# Editing a nanobody against CutA

The target is cation tolerance protein CutA, from the Parcubacteria group.

Target sequence: MVLIYTTCRDTKEAVNLGTMILKERLASCVNLWPIQTIYHGKNEGELKNELEAVLMIKTMETKIADIEELISKHHSYAIPYIGAIDIRRFNRSYREWMTTVIKQ

Starting nanobody, numbered sequentially along the chain: QVQLVESGGGLVQPGGSLRLSCAASGFAVSELKVNWYRQVPGQGLEWVTSIQVGGRTYYADSVKGRFTVSRDNPKSTVSLQMNSLKPEDTGVYYCMAVTIDYGSPPHWGQGTQVTVSS

Here is the predicted structure of the unmutated complex.
Amino acid sequence: MVLIYTTCRDTKEAVNLGTMILKERLASCVNLWPIQTIYHGKNEGELKNELEAVLMIKTMETKIADIEELISKHHSYAIPYIGAIDIRRFNRSYREWMTTVIKQ
Amino acid sequence: QVQLVESGGGLVQPGGSLRLSCAASGFAVSELKVNWYRQVPGQGLEWVTSIQVGGRTYYADSVKGRFTVSRDNPKSTVSLQMNSLKPEDTGVYYCMAVTIDYGSPPHWGQGTQVTVSS
Repeated sequence: MVLIYTTCRDTKEAVNLGTMILKERLASCVNLWPIQTIYHGKNEGELKNELEAVLMIKTMETKIADIEELISKHHSYAIPYIGAIDIRRFNRSYREWMTTVIKQ
Repeated sequence: QVQLVESGGGLVQPGGSLRLSCAASGFAVSELKVNWYRQVPGQGLEWVTSIQVGGRTYYADSVKGRFTVSRDNPKSTVSLQMNSLKPEDTGVYYCMAVTIDYGSPPHWGQGTQVTVSS
């Protein structure tokens, strides 16, 4: 079982991508929240500070490729970050629920 | 600053073809993710296709097999070849680009009208 992590331009994008993923039955649930991102700017020594949003996706390992494809297709960034985090386990009742909502 | 100018729209009969062009300046076109959107009368903005920085292409189901997006780096253009056009393809077509710079805002062209009608 995995969490897929990506960062979006804003919460509106995170909602849009998350909704697409759920409508395709590729995940059981998504979480999203605003964040502050610090990153290197174009000029040497420049640090930039901007608001973004996290999209975190609760899913099965077998759906990683399909979710990466969907995000890459629709993401507003030219080079989006998309990471998969292994989850040792979810509690049993939650795992059982996940199998009822995620397509085979 | 990235600037985009669409061209090639017009009136065409159902089943016809059009080729749209998106001329990019202010940034290397090879370092742009370029999308085509269309504004259909009475509906919202609809994503049509994209070409990624690495050249991979994606298409909406409604245009897959009929439309082809391509990039010409020497000419600094992205083209959309539209074949087997249908009345439902009518709309204002916009190209939009995002640069490889982190946090790059979207850059929009001004649009070109495509009308598919008898």

Every structure and binding verdict here comes from prediction, and none from measurement.

## Step 1

Q: What happens when the starting design, our first template, takes p.Lys33Ile in CDR1, p.Tyr58Asn in CDR2 and p.Tyr102Ile in CDR3?

A: The variant is predicted to bind far worse, with no reliable pose. In the template, Lys33 hydrogen-bonds to the backbone of CutA's Ser72 and His75, and Tyr58 rests on the target's helix at Glu69 and Lys73. Tyr102 covers target strand residues Thr37, Tyr39 and Glu52, hydrogen-bonding to the last. Isoleucine side chains cannot make those bonds and asparagine offers no ring, so any of the edits could be responsible.

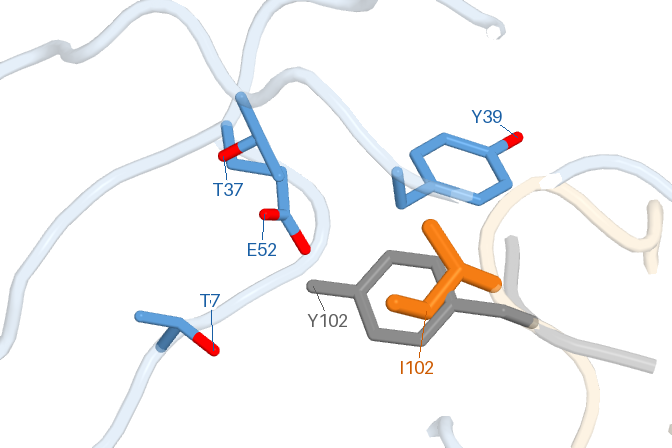
p.Tyr102Ile laid onto the template's pose near target Thr37, Tyr39 and Glu52, with the old side chain gray, the new one orange and the target's residues blue. Only one of the repeated predictions is pictured each time, with dashes for its possible hydrogen bonds; the text goes by what most predictions agree on, which may be fewer bonds.

## Step 2

Q: How does p.Gln52Leu in CDR2 fare alongside p.Pro105Asp in CDR3?

A: Predicted binding is about the same, and the template stays. The binder's Gln52 grazes target Ser72 and Ala78, while leucine grazes only Ser72. Asp105 turns proline's faint contact with CutA's Arg9 into a salt bridge.

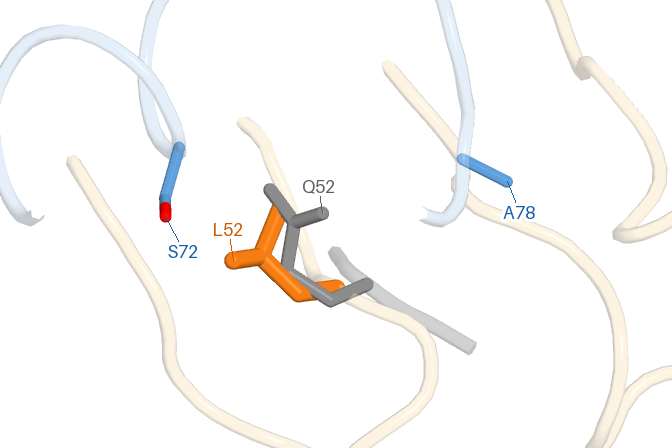
p.Gln52Leu beside target Ser72 and Ala78.

## Step 3

Q: And p.Pro105Asp by itself?

A: The edit is computed to be neutral and is not kept. The salt bridge to target Arg9 forms again. Perhaps it repays only the cost of pulling both charges away from water.

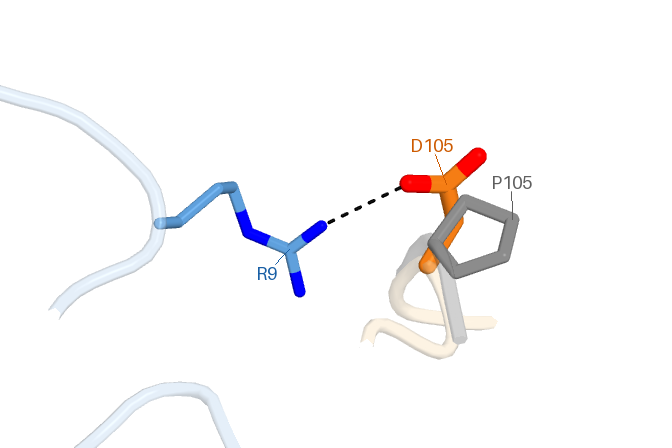
p.Pro105Asp beside target Arg9.

## Step 4

Q: What does p.Gly103Trp do in CDR3?

A: Expect a binder of similar strength, so the template is unchanged. Glycine hardly reaches CutA's Arg9 and Tyr39, whereas tryptophan lies against both, plus Glu50, Glu52 and Tyr77. There is evidently room here, but a largely nonpolar ring may gain little among so many charges.

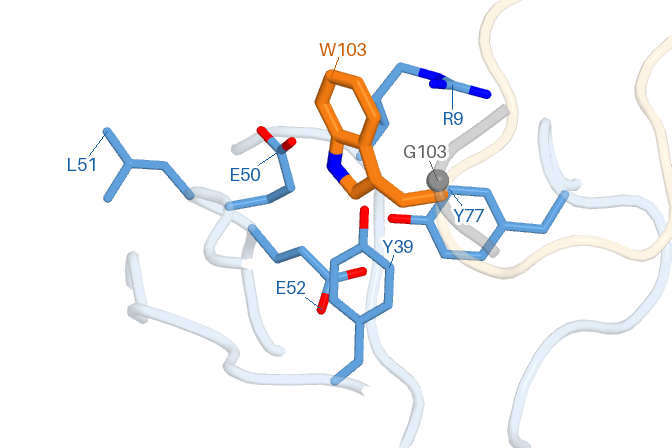
p.Gly103Trp among target Arg9, Tyr39, Glu50, Glu52 and Tyr77.

## Step 5

Q: What comes of combining p.Tyr58Ala in CDR2 with p.Ile100Met and p.Tyr102Gln in CDR3?

A: The set is computed to be highly unfavorable, and no convincing complex emerges. It removes the binder's rings from both the target's helix and its strands, and replaces the branched Ile100, which sits against CutA's Ile79, with a more flexible chain. Lost packing is a plausible cause, though the edits cannot be separated.

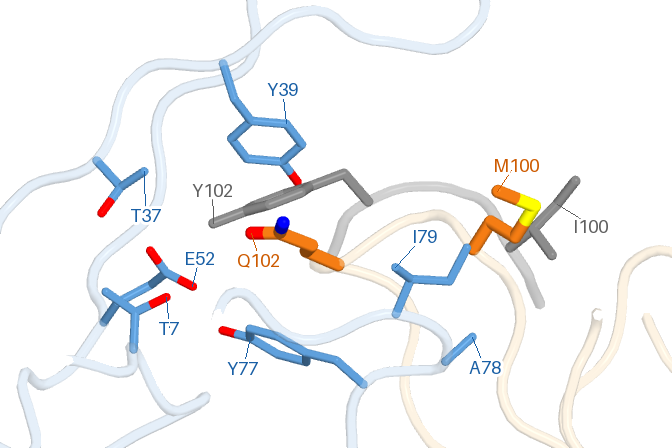
p.Tyr102Gln and p.Ile100Met with target Thr37, Tyr39, Glu52 and Ile79.

## Step 6

Q: How about p.Val98Thr, p.Tyr102Trp and p.Gly103Glu, all in CDR3?

A: A much weaker binder is expected, with no trustworthy pose. The template's Val98 leans on target Tyr77, and threonine makes that position polar. Trp102 lacks the hydroxyl that tyrosine can offer CutA's Glu52, while Glu103 would bring negative charge near the target's Glu50 and Glu52. These remain suspects only.

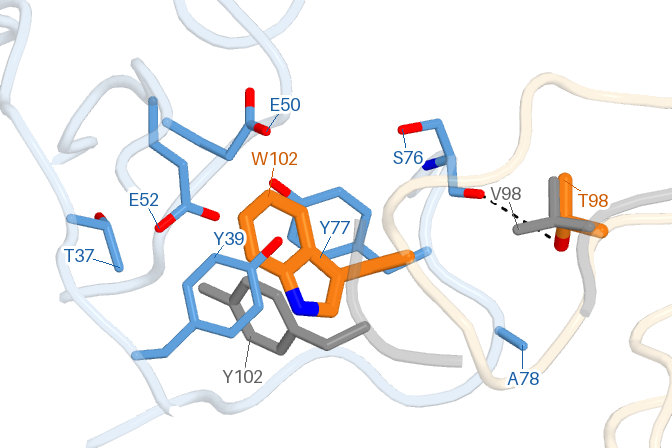
p.Tyr102Trp and p.Val98Thr with target Tyr39, Glu52 and Tyr77.

## Step 7

Q: What follows from p.Lys33Arg in CDR1, p.Val53Tyr in CDR2 and p.Ser104Leu in CDR3?

A: Predicted binding is far worse, and the pose is uncertain. Arginine keeps the charge of the binder's Lys33, but its broad tip may not fit the same target backbone groups. Tyrosine adds bulk where Val53 skims CutA's Ala78. The binder's Ser104 bonds to target Arg9 through its backbone, which leucine could in principle preserve.

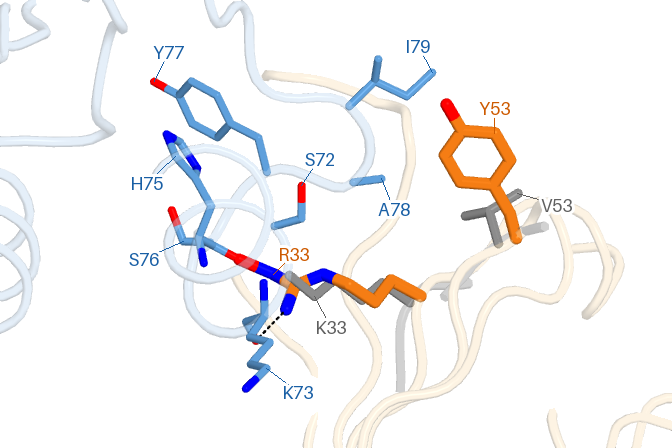
p.Lys33Arg and p.Val53Tyr near target Ser72, His75 and Ala78.

## Step 8

Q: What is the effect of p.Thr99Val alone in CDR3?

A: It is computed to be very unfavorable, leaving no dependable pose. The binder's Thr99 only brushes target Ala78, so contacts do not explain this. Valine is nearly the same shape, which suggests that threonine's hydroxyl may help hold the loop in place.

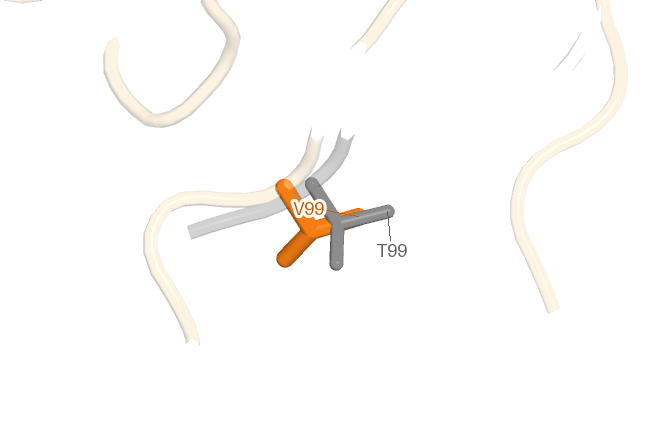
p.Thr99Val, with no target residue close enough to be drawn.

## Step 9

Q: How do p.Tyr59Phe in CDR2 and p.Val98Pro in CDR3 work together?

A: The pair is predicted to bind much worse, without a credible pose. The template's Tyr59 scarcely meets CutA's Lys73, while Val98 rests on target Tyr77. Proline removes a backbone NH and restricts the chain, so it could distort the base of CDR3, but the other edit cannot be cleared.

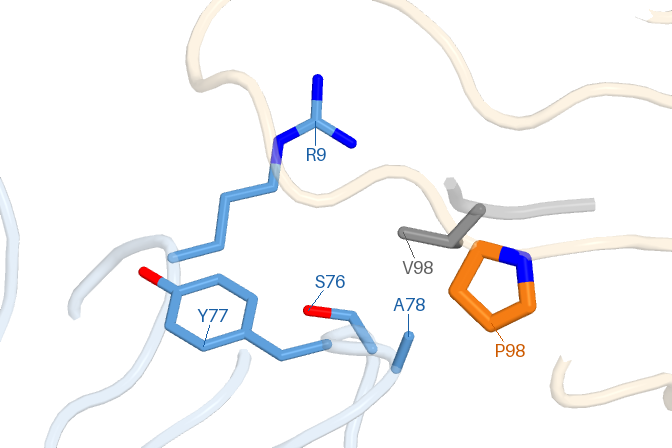
p.Val98Pro near target Ser76, Tyr77 and Ala78.

## Step 10

Q: What about p.Val98Thr without partners?

A: Expected strength is essentially unchanged, and the template stands. Valine's packing on target Tyr77 gives way to packing on Ser76 and a hydrogen bond to its backbone, apparently an even trade. The trouble in step 6 therefore probably involved the other edits.

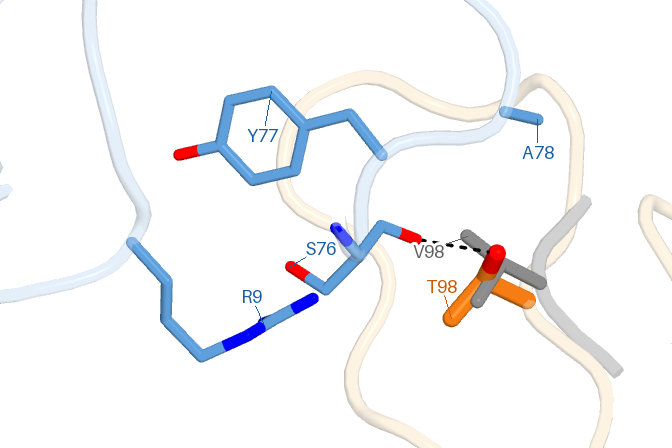
p.Val98Thr near target Ser76 and Tyr77.

## Step 11

Q: Where do p.Ala28Pro in CDR1, p.Tyr58Phe in CDR2 and p.Asp101Glu in CDR3 lead?

A: This variant is predicted to bind better and becomes the template. Phe58 keeps the packing on CutA's Glu69 and Lys73 and adds Ser72, so tyrosine's hydroxyl seems dispensable. Glu101 preserves the salt bridge to target Lys42, and the binder's Arg56, already paired with target Glu69, gains one to Glu68. Pro28, like alanine before it, makes no lasting contact, though it might stiffen CDR1. No single edit can claim the gain.

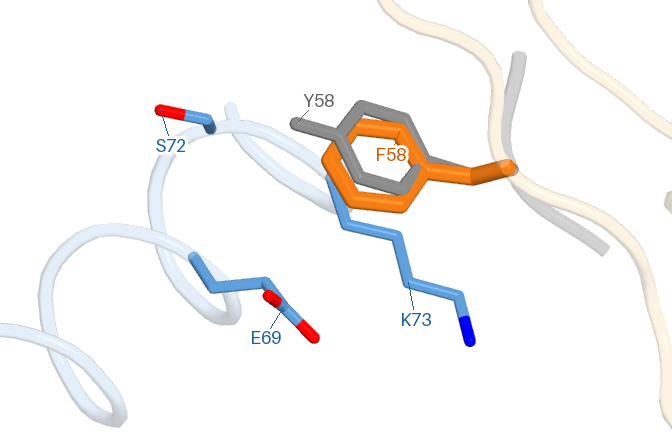
p.Tyr58Phe with target Glu69, Ser72 and Lys73.

## Step 12

Q: What happens with p.Tyr59His in CDR2 plus p.Tyr102Phe and p.Ser104Ala in CDR3?

A: The result is expected to be a weaker binder and is set aside. Phe102 still packs on CutA's Tyr39 and Glu52, and trades Thr37 for Glu50 and Tyr77, but loses the hydrogen bond to Glu52. Ala104 retains the backbone bond to target Arg9. His59 loses a marginal touch on target Lys73, and the binder's Val98 leaves Tyr77. The missing hydroxyl at 102 is a likely, though unisolated, cause.

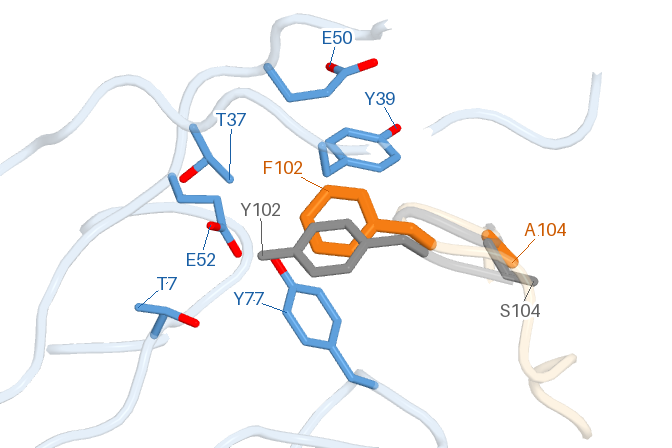
p.Tyr102Phe and p.Ser104Ala with target Tyr39, Glu50, Glu52 and Tyr77.

## Step 13

Q: How does the template take p.Gln52Glu in CDR2 with p.Ile100Arg and p.Pro105Ala in CDR3?

A: The combination is computed to be strongly unfavorable, and no pose can be trusted. The binder's Gln52 and Pro105 have only glancing contacts, with target Ser72 and Arg9 respectively. Arg100 puts a charge where isoleucine meets CutA's nonpolar Ile79, a conspicuous mismatch, although the new charge at 52 could also matter.

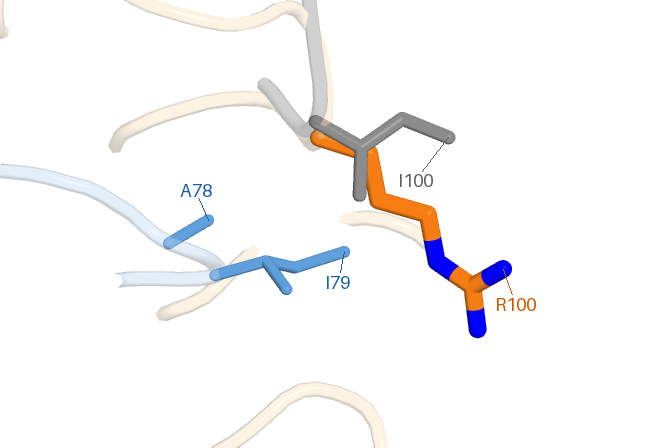
p.Ile100Arg near target Ala78 and Ile79.

## Step 14

Q: What do p.Val53Ile and p.Arg56Trp in CDR2 do together with p.Pro105Arg in CDR3?

A: They give a design predicted to bind far worse. Ile53 gains packing on CutA's Ala78 and Ile79, and the binder's Val98 shifts from Tyr77 to Ala78. However, Trp56 finds no stable contact where arginine bridged target Glu68 and Glu69. That loss may dominate, and Arg105 also sits near the like-charged target Arg9, though it hardly touches it.

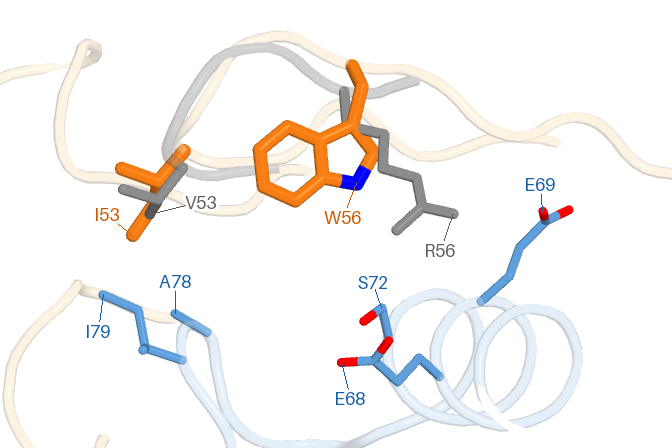
p.Arg56Trp and p.Val53Ile with target Glu68, Glu69, Ala78 and Ile79.

## Step 15

Q: What does p.Gly103Arg do on its own in CDR3?

A: It is computed to be favorable and is carried into the template. Where glycine just brushed CutA's Arg9, arginine forms salt bridges with target Glu50 and Glu52, packs on both and on Tyr39 and Tyr77, and hydrogen-bonds to Tyr77. It also makes hydrogen bonds involving backbone with target Arg9 and Leu51. Nearby, the binder's Tyr102 trades Thr37 for Tyr77, and Val98 moves from Tyr77 to Ala78.

Tryptophan filled much the same site on the earlier template with no predicted gain. Complementary charge and hydrogen bonding thus seem to matter more than bulk, even with the positive target Arg9 close by.

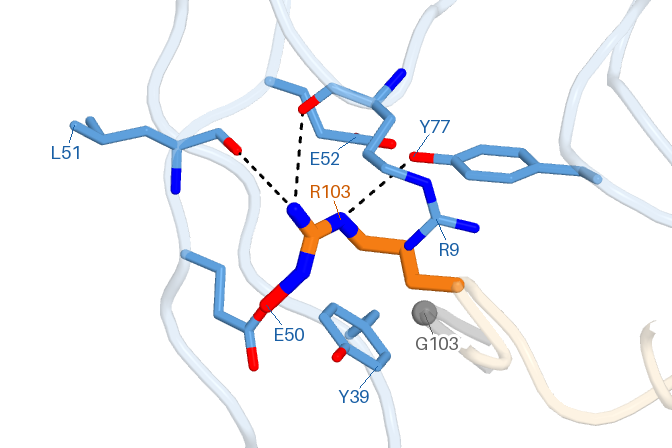
p.Gly103Arg among target Arg9, Tyr39, Glu50, Leu51, Glu52 and Tyr77.

## Step 16

Q: What is the outcome of p.Arg56Asp in CDR2 with p.Tyr102Ser in CDR3?

A: A far weaker binder is expected. Asp56 loses the salt bridges to CutA's Glu68 and Glu69, and may be repelled by them. The small Ser102 still touches target Tyr39 but gives up Tyr77 and Glu52, hydrogen bond included. Both losses probably contribute.

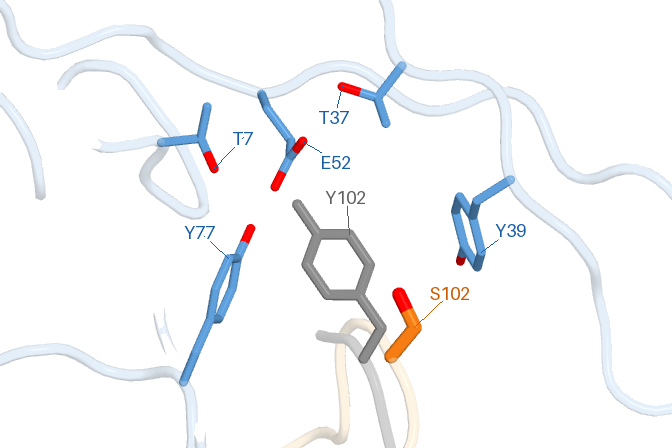
p.Tyr102Ser with target Tyr39, Glu52 and Tyr77.

## Step 17

Q: How do p.Ser50Asn and p.Gln52Leu fare together in CDR2?

A: Predicted binding is better, and both enter the template. The binder's Ser50 only grazed CutA's Lys73, but the longer asparagine hydrogen-bonds to its backbone. Leu52 packs on target Ser72, which glutamine merely brushed. The binder's Lys33 also gains a bond to the Lys73 backbone, and Val53 now meets target Ile79. Leucine brought no predicted gain in step 2's setting, so the benefit may depend on asparagine, but neither edit is isolated.

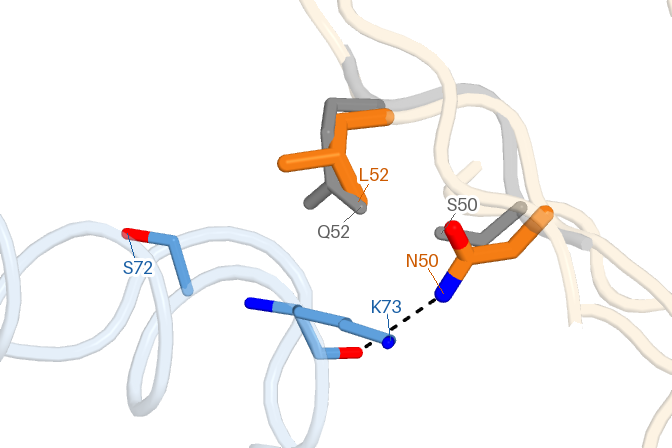
p.Gln52Leu and p.Ser50Asn beside target Ser72 and Lys73.

## Step 18

Q: What if p.Asn50Ser in CDR2 is paired with p.Ile100Pro in CDR3?

A: That pairing is computed to be markedly unfavorable, so the template holds. Ser50 gives up the hydrogen bond to CutA's Lys73. Pro100 still lies against target Ile79, but the binder's Val53 no longer does. Besides the lost bond, proline may cover this nonpolar patch less well or bend CDR3.

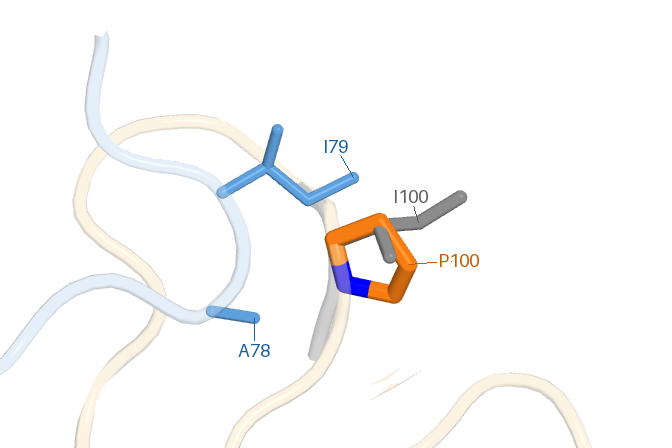
p.Ile100Pro near target Ala78 and Ile79.

## Step 19

Q: What results from p.Asn50Ser in CDR2 with p.Ile100Gln and p.Ser104Tyr in CDR3?

A: The variant is predicted to bind far worse and is not kept. Gln100 touches CutA's Ile79 and hydrogen-bonds to its backbone, while Tyr104 packs on target Arg9 in place of the old backbone bond. Ser50 drifts off target Lys73, the binder's Lys33 loses its bonds to Ser72 and Lys73, and Tyr102 leaves target Tyr39. New contacts, including a salt bridge from the binder's Glu31 to target Lys42, apparently cannot compensate.

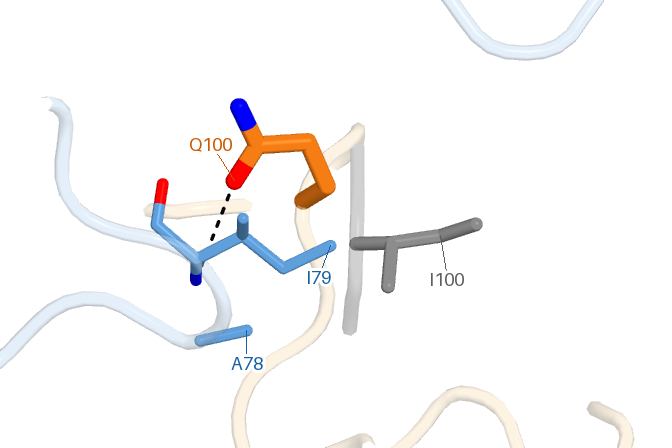
p.Ile100Gln near target Ala78 and Ile79, with the old binder laid onto the new pose.

## What this target wants from a binder

The best design is the template from step 17, carrying p.Ala28Pro, p.Ser50Asn, p.Gln52Leu, p.Tyr58Phe, p.Asp101Glu and p.Gly103Arg. It is predicted to bind far better than the start, with a confidently modelled interface.

Final sequence: QVQLVESGGGLVQPGGSLRLSCAASGFPVSELKVNWYRQVPGQGLEWVTNILVGGRTFYADSVKGRFTVSRDNPKSTVSLQMNSLKPEDTGVYYCMAVTIEYRSPPHWGQGTQVTVSS

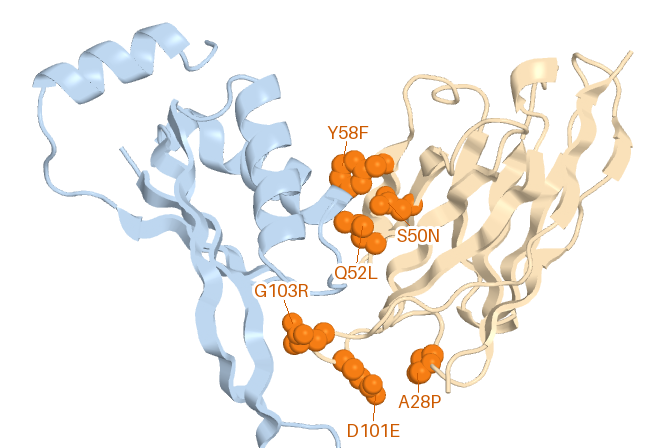
The final complex, with the target pale blue, the binder pale orange and the side chains that differ from the start as orange spheres.

At the target's strands, the predictions favor a long, positive side chain at binder position 103, reaching CutA's Glu50 and packing on Tyr39 and Tyr77. Next to it they favor Tyr102, which offers both a ring and a hydrogen bond to target Glu52. The backbones of binder residues 103 and 104 engage target Arg9.

Along the target's helix and the following loop, they favor hydrogen-bond donors, the binder's Lys33 and Asn50, facing CutA's backbone at Ser72, Lys73 and His75. The binder's Trp47, Leu52 and Phe58 supply packing, and Arg56 ends up hydrogen-bonded to target Ser72. Target Ala78 and Ile79 suit the branched, nonpolar Val53, Val98 and Ile100 of the binder.

The predictions argue against swapping the binder's Thr99 for valine. Every variant replacing Lys33, Arg56, Ile100 or Tyr102 is also computed to be unfavorable, though always alongside other edits. Extra contact alone, as with Trp103 or Asp105, brings no predicted gain.